Design review of a minibinder against a flavodoxin domain

The target is a flavodoxin domain-containing protein from an Anaerolineae bacterium. The site centers on a short, largely nonpolar helix and the loop after it, with further loops alongside. Every structure and outcome here is computed, and none has been confirmed by experiment.

Target sequence: MVAKVLVAYATQYGSTEEVAESVAVSLRSEGLDAECLDMKIVKSLDGFNAVVFGSPIYVGQWLDDAHTFLTNFQADLEKLPVAVFGLGPVSNDEKEMENTLKQLDENLTKYPWFEPVAVQMFVGSYDPRNLKFDHQMMASVPGHRAYGKSVMDNRDWGSISDWAASLPVQLGLK

Starting binder, 69 residues: SEREEAKKEWLKEAREFLARKLQKYAEEHGDSSDEKGGPMSPEEMKKYLANMDRELKIEAENSSSIFQQ

In silico complex, binder last:
């Protein structure tokens, strides 16, 4: 009856989870049955009419859970419309956004069978006080991208909501 | 090339830096098995070093750095 959408996310620190939840809320406001799940706990794509796939890009790569999700569900994902979002830059700087979009595209080319109907990069957030032990150690290395970075949260919730609202048409659900 | 040597130099220094910091952390939390949030065993330390080495190699291969622009 109502089209059902899986909003599947990978996250390390919760920022991408929060964006995925906002996307799910926006899809529900458009009349869809959106379920928001961590990729690690997804067991089957049965019963879903579309997928929204989201991961941060860290050190040029999607998280391992995102690569695993694509590998595990390739057959199903080839039959479903999929929209993709990434979180990567911590600022709205054009050069930083362009570089992160390039990294997203590079990750997509690793899966030539994967043909998303929509691809979007969002600005993320960063809080060095919340880093897991190993990332906190790495953020202390001079020359590392995270070195010397302070707390940032430049996520644009309006843009996230607007993008999600555009998805039902792009996914062929309206 | 000079670019390849700079990558190798940075990677070598980063590995040594992290190994030293991890060792210092283990000494400060050393004999507790009640998990105070860090590696306590030689096997756990080896696992952390291996994982961080993999990520450092990826970081070294990226041509742009947030800190450089």
């Amino acid at each position: 009856m109502v089209a059902k959408v899986l909003v599947a996310y990978a996250t390390q620190y919760g920022s991408t989870e929060e964006v995925a939840e906002s996307v799910a809320v926006s899809l529900r406001s458009e009349g869809l049955d959106a379920e928001c799940l961590d990729m690690k706990i997804v067991k089957s794509l049965d019963g879903f009419n579309a997928v929204v796939f989201g991961s941060p890009i860290y050190v040029g790569q999607w998280l391992d859970d995102a690569h695993t999700f694509l590998t595990n569900f390739q057959a199903d994902l080839e039959k479903l419309p999929v929209a993709v979002f990434g979180l990567g830059p911590v600022s709205n700087d054009e050069k930083e956004m362009e570089n992160t979009l390039k990294q997203l595209d590079e990750n997509l080319t690793k899966y030539p069978w994967f043909e998303p109907v929509a691809v979007q990069m969002f600005v993320g957030s960063y809080d060095p006080r919340n880093l897991k032990f190993d990332h906190q150690m790495m953020a202390s290395v001079p020359g590392h991208r995270a070195y010397g970075k302070s707390v940032m949260d430049n996520r644009d919730w309006g843009s996230i909501s607007d993008w999600a609202a555009s998805l039902p048409v792009q996914l062929g659900l309206k | 090339s000079e670019r390849e040597e700079a990558k190798k130099e940075w990677l070598k220094e980063a590995r040594e830096f992290l190994a030293r910091k991890l060792q210092k952390y283990a000494e400060e939390h050393g004999d507790s098995s009640d998990e105070k949030g860090g590696p306590m065993s030689p096997e756990e330390m080896k696992k952390y070093l291996a994982n961080m080495d993999r990520e450092l190699k990826i970081e070294a291969e990226n041509s742009s750095s947030i800190f450089q622009q």

At the start, the binder's first helix lies along target F133, M137, M138 and S140 through H144. Its second helix meets D134, H135, M138, V59 and R145, and its C-terminal tail touches H144 through A146 and K149. Each mutant is made from, and compared with, the template, meaning the best design so far. All swaps are in the binder.

The Y25L and P39W mutant seemingly has far lower predicted affinity than the template. Y25, in the first helix, rests on target F133, while P39 sits in a loop with no steady contact. The mutant cannot be placed reliably on the target. Losing the aromatic pairing or adding a bulky ring to the loop could each be responsible.

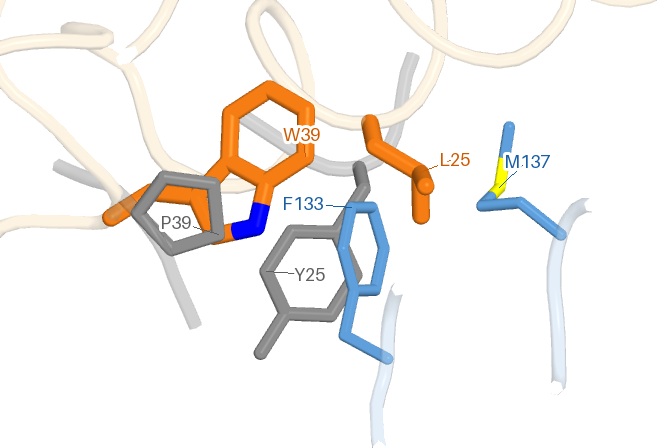
Y25L and P39W near target F133 and M137, with old side chains gray, new ones orange and target residues blue. These views use one predicted model apiece and draw its polar contacts as dashes; the text follows the consensus of the predictions, so the two can differ.

Introducing F67P sharply lowers predicted affinity. F67, in the tail, lies against target H144 and A146, and with proline the model finds no dependable binding arrangement. Proline both removes the aromatic ring and restricts the backbone.

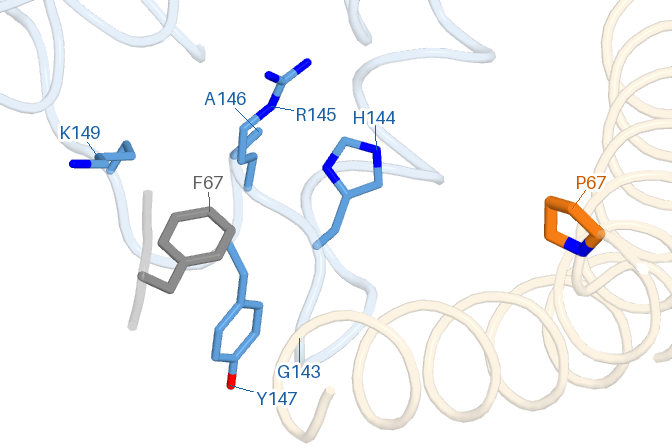
F67P laid onto the template's pose, near target G143 through Y147 and K149.

Q68P probably leaves the binder holding the target more tightly, by the model's estimate. Q68 has no steady partner, whereas P68 nestles against target Q12, Y58, L63 and H135. Binder E55 also gains packing and a hydrogen bond with Y58, and F67 reaches A139. Proline may stiffen the tail in a shape that fits. This mutant becomes the template.

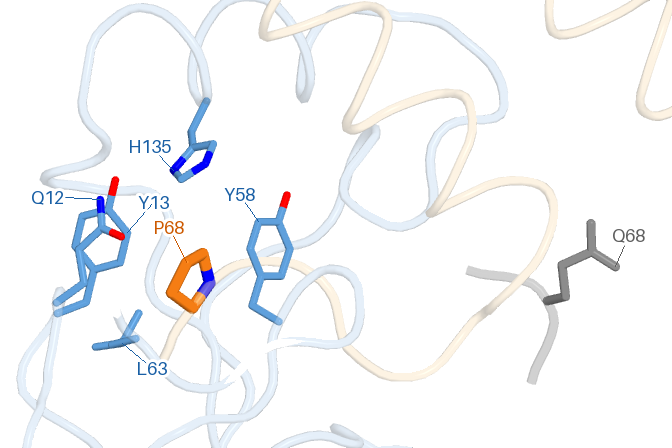
Q68P, with the old binder laid onto the new pose, near target Q12, Y13, Y58, L63 and H135.

Predicted binding by the W10Y and F17Y mutant surpasses the template's. In the first helix, W10 covers target V141, G143 and H144 and hydrogen bonds to the P142 backbone, while the smaller Y10 touches only G143. Y17 keeps the phenylalanine's packing on S140 through P142 and adds a hydrogen bond to the S140 backbone. Binder E59 gains hydrogen bonds to Y58 and H144. The credit cannot be divided, and both swaps carry forward.

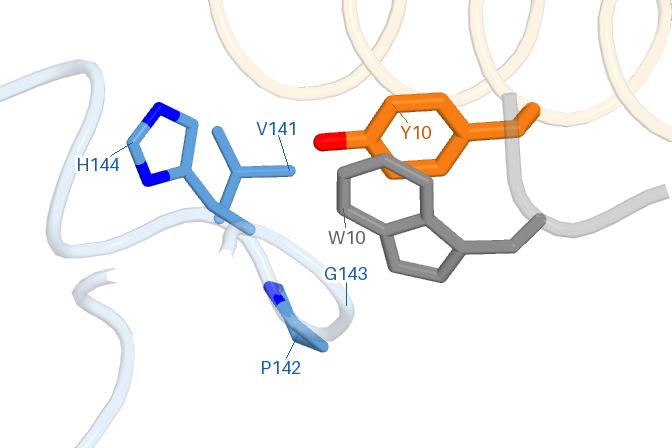
W10Y near target V141, P142, G143 and H144.

The Y10W and P68Q mutant appears to have much weaker computed affinity. Tryptophan regains its earlier contacts, but Q68 touches only target Y58, giving up Q12 and L63, and binder E55 and E59 lose their hydrogen bonds to Y58. With Y17 still present, broader contact at position 10 apparently cannot make up for a looser tail, though either swap may contribute.

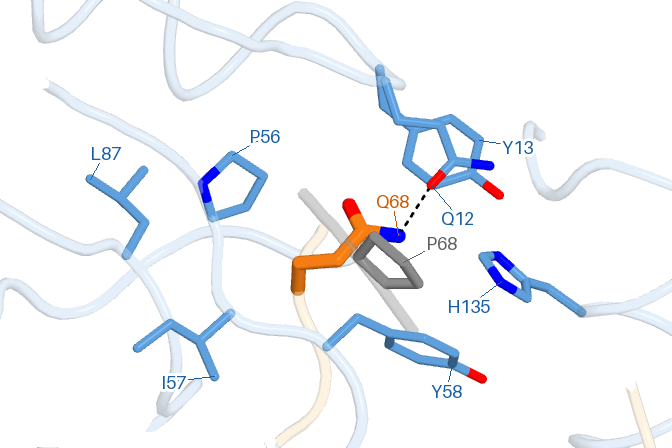
P68Q near target Q12, Y13, P56, I57, Y58, L87 and H135.

Introducing Y48H and F67A cuts predicted affinity steeply. Y48, in the second helix, lies on target F133 and D134. In the current template, F67 fills a pocket lined by Y126, L131, H135, M138, A139, H144 and A146. The mutant has no reliable placement. Alanine would leave that pocket mostly empty, making it the likelier cause.

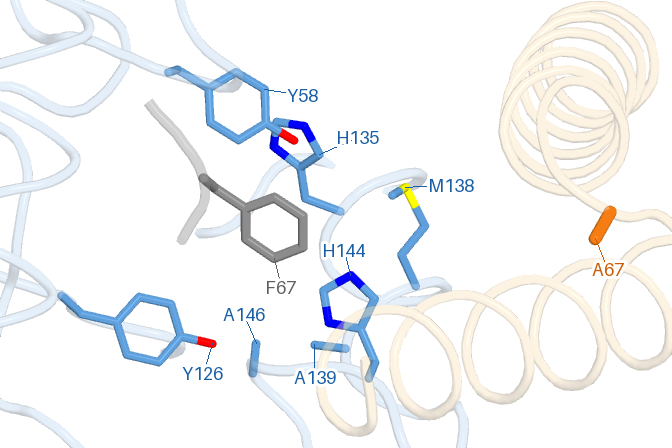
F67A laid onto the template's pose, near target Y58, Y126, H135, M138, A139, H144 and A146.

F67P, tried on this newer template, is expected to leave the binder holding on far less tightly. The ring's contacts in the pocket again give way to an uncertain placement. As a lone swap, it supports the inference that this position needs a large side chain.

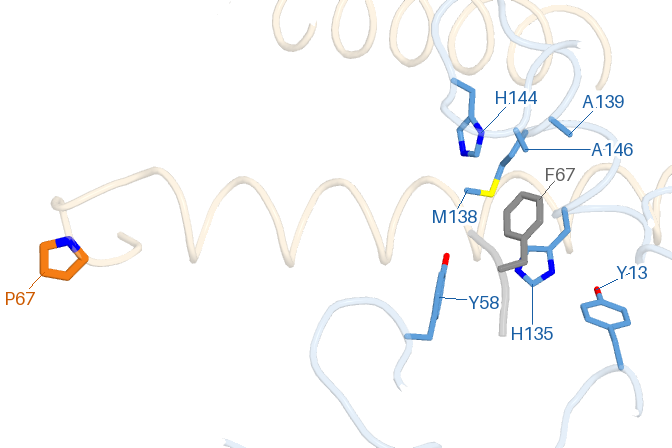
F67P laid onto the template's pose, near target Y13, Y58, H135, M138, A139, H144 and A146.

Modelled binding by the N62Y mutant trails the template's. N62, just past the second helix, rests on target V59, whereas Y62 only grazes Q103. Binder E59 loses its hold on Y58, and K21 its packing on S140. In this setting the ring seems to disturb the interface without finding a seat.

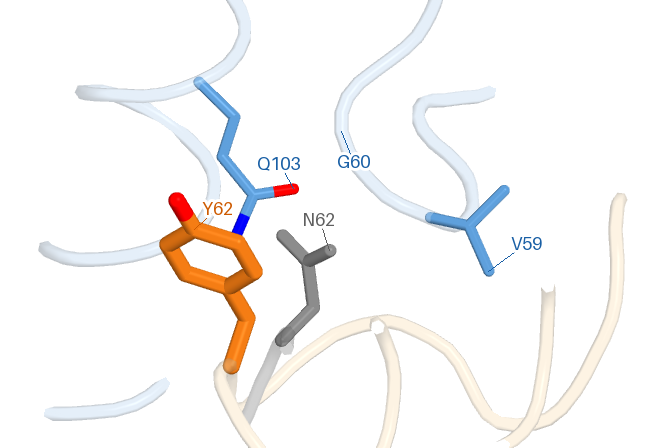
N62Y near target V59, G60 and Q103.

The L18M and Y25W mutant seemingly has far lower predicted affinity. In the template's first helix, L18 meets target M137 and V141, and Y25 meets F133. The mutant cannot be positioned with confidence. A longer chain and a larger ring may crowd this face, but neither is tested alone.

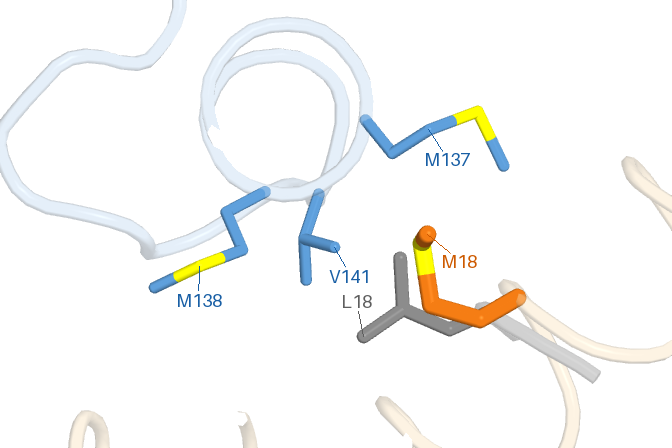
L18M laid onto the template's pose, near target M137, M138 and V141.

Introducing E59Q and S64E greatly reduces computed affinity. E59, in the second helix, hydrogen bonds to target Y58, H144 and R145, while neutral Q59 keeps only packing on H144 and bonds instead to the G143 backbone. In the tail, S64 barely brushes the target. E64 hydrogen bonds to N99 but puts its negative charge beside target E96. Both the broken network and the repulsion are plausible costs.

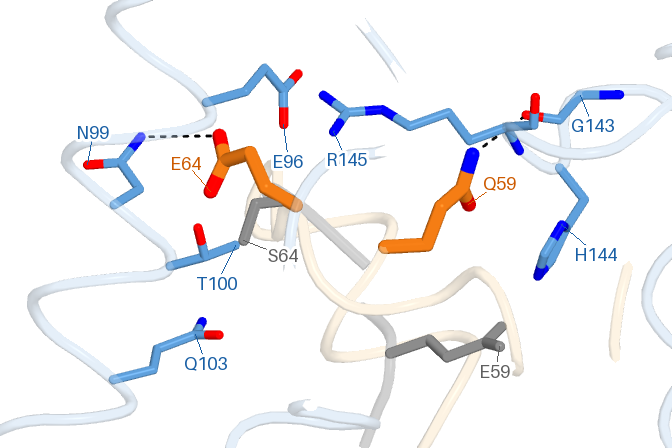
S64E and E59Q near target E96, N99, T100, Q103, G143, H144 and R145.

Y48H with N62Y probably leaves the binder gripping more tightly, according to the prediction. H48 keeps the tyrosine's contact with target F133 and hydrogen bonds to D134, and binder E55 no longer sits near that like charge. Y62 now extends from V59 to G60 and Q103, and its backbone bonds to R145. Since N62Y alone is unfavorable, H48 seems to help, either directly or by letting Y62 settle. The pair enters the template.

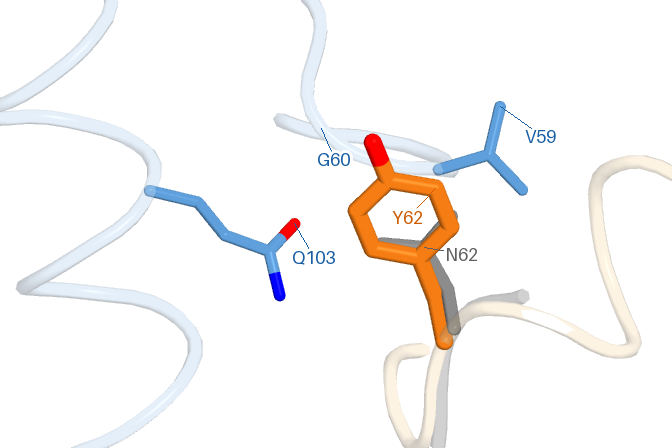
N62Y near target V59, G60 and Q103.

Predicted binding by the S63D mutant resembles the template's. Serine in this tail position only skims target N99 and R145. Aspartate does likewise, also brushing Q103, and forms no salt bridge with the arginine. The template keeps serine.

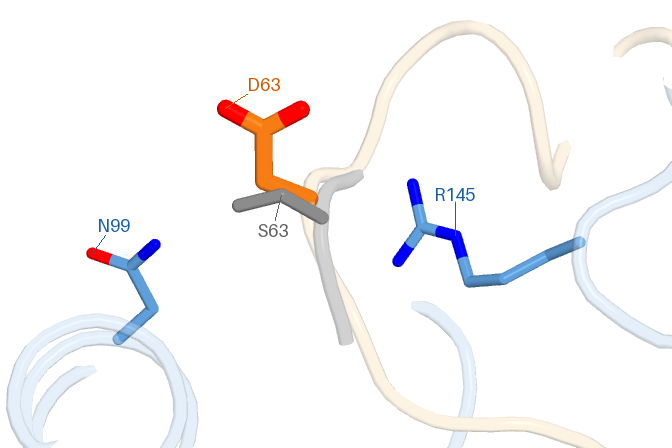
S63D near target N99 and R145.

The P42K and S63D mutant appears to have about the same computed affinity as the template. Neither proline nor lysine at position 42, early in the second helix, makes steady contact, and D63 stays on the fringe of target N99 and R145. Neither swap is kept.

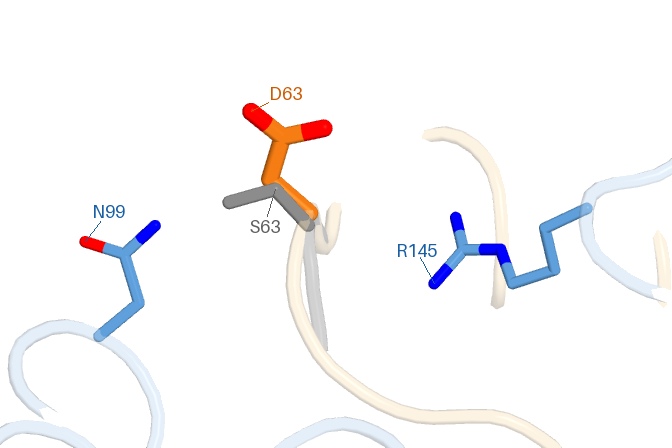
S63D near target N99 and R145.

Introducing M52L lowers predicted affinity by a wide margin. Both side chains, in the second helix, touch target D134, M137 and M138, so the local contacts do not explain the loss. Binder E59, however, leaves Y58 and V59 and forms a salt bridge with R145. Branched leucine may seat the helix differently from flexible methionine.

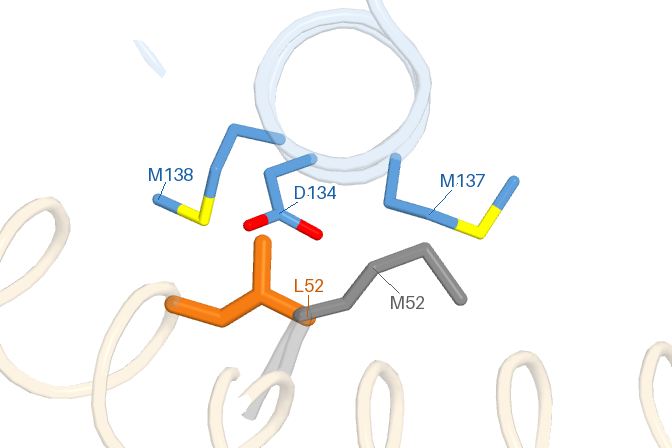
M52L near target D134, M137 and M138.

S64V with F67P is expected to leave the binder attached much less tightly. S64 bonds through its backbone to target R145, whereas V64 lies against E96 and N99. P67 touches only V90 and Y126, vacating most of the pocket, and binder E59 loses Y58. The earlier results with F67P make it the main suspect.

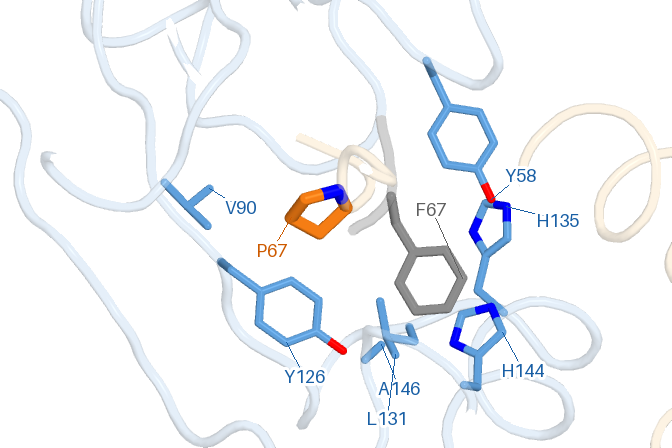
F67P near target Y58, V90, Y126, L131, H135, H144 and A146.

Modelled binding by the I58L mutant is about level with the template's. Isoleucine and leucine at this second-helix position both rest on target V59, which seems indifferent to their branching. The template is unchanged.

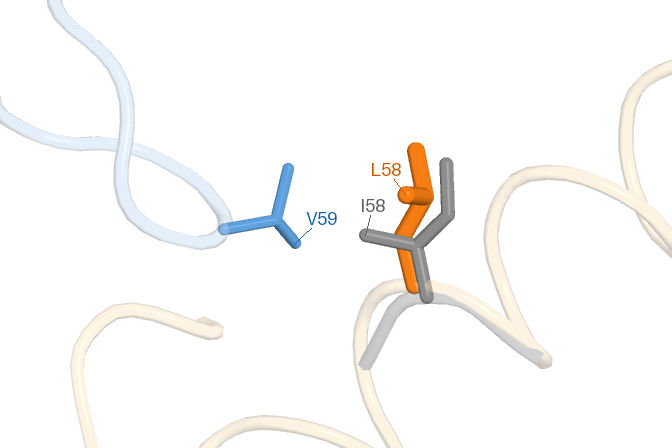
I58L near target V59.

The best design overall carries W10Y, F17Y, Y48H, N62Y and Q68P. It is predicted to bind far better than the start, with a confidently modelled interface.

Final binder: SEREEAKKEYLKEAREYLARKLQKYAEEHGDSSDEKGGPMSPEEMKKHLANMDRELKIEAEYSSSIFPQ

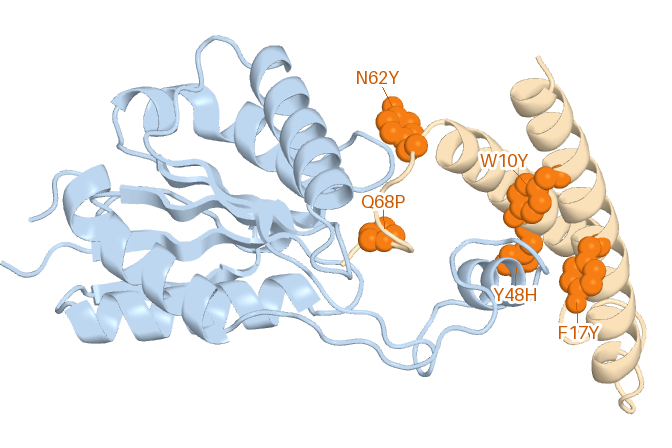
The final complex, with the target pale blue, the binder pale orange and side chains that differ from the start as orange spheres.

The predictions favor a binder that covers the target's short helix and anchors its tail beside it. The clearest need is a large ring, F67, in the pocket around target Y126, H135, M138 and H144, followed by P68 against Q12, Y58 and L63. Binder Q69 hydrogen bonds with target T11 and G14 through T16, though it is never varied. Nonpolar L18, L22, Y25, M52 and L56 cover target F133, M137, M138 and V141, with methionine preferred to leucine at 52.

On the polar side, the predictions favor binder E55 and E59 bonded to target Y58, a contact E59 loses in several weaker mutants. Y10 with Y17, and H48 with Y62, are supported as pairs. Binder positions 42, 58 and 63 tolerate the swaps tried. The changes to avoid are shrinking F67 and branching position 52 and, less certainly because they come in combinations, replacing L18 or Y25, neutralizing E59 or placing an acid beside target E96.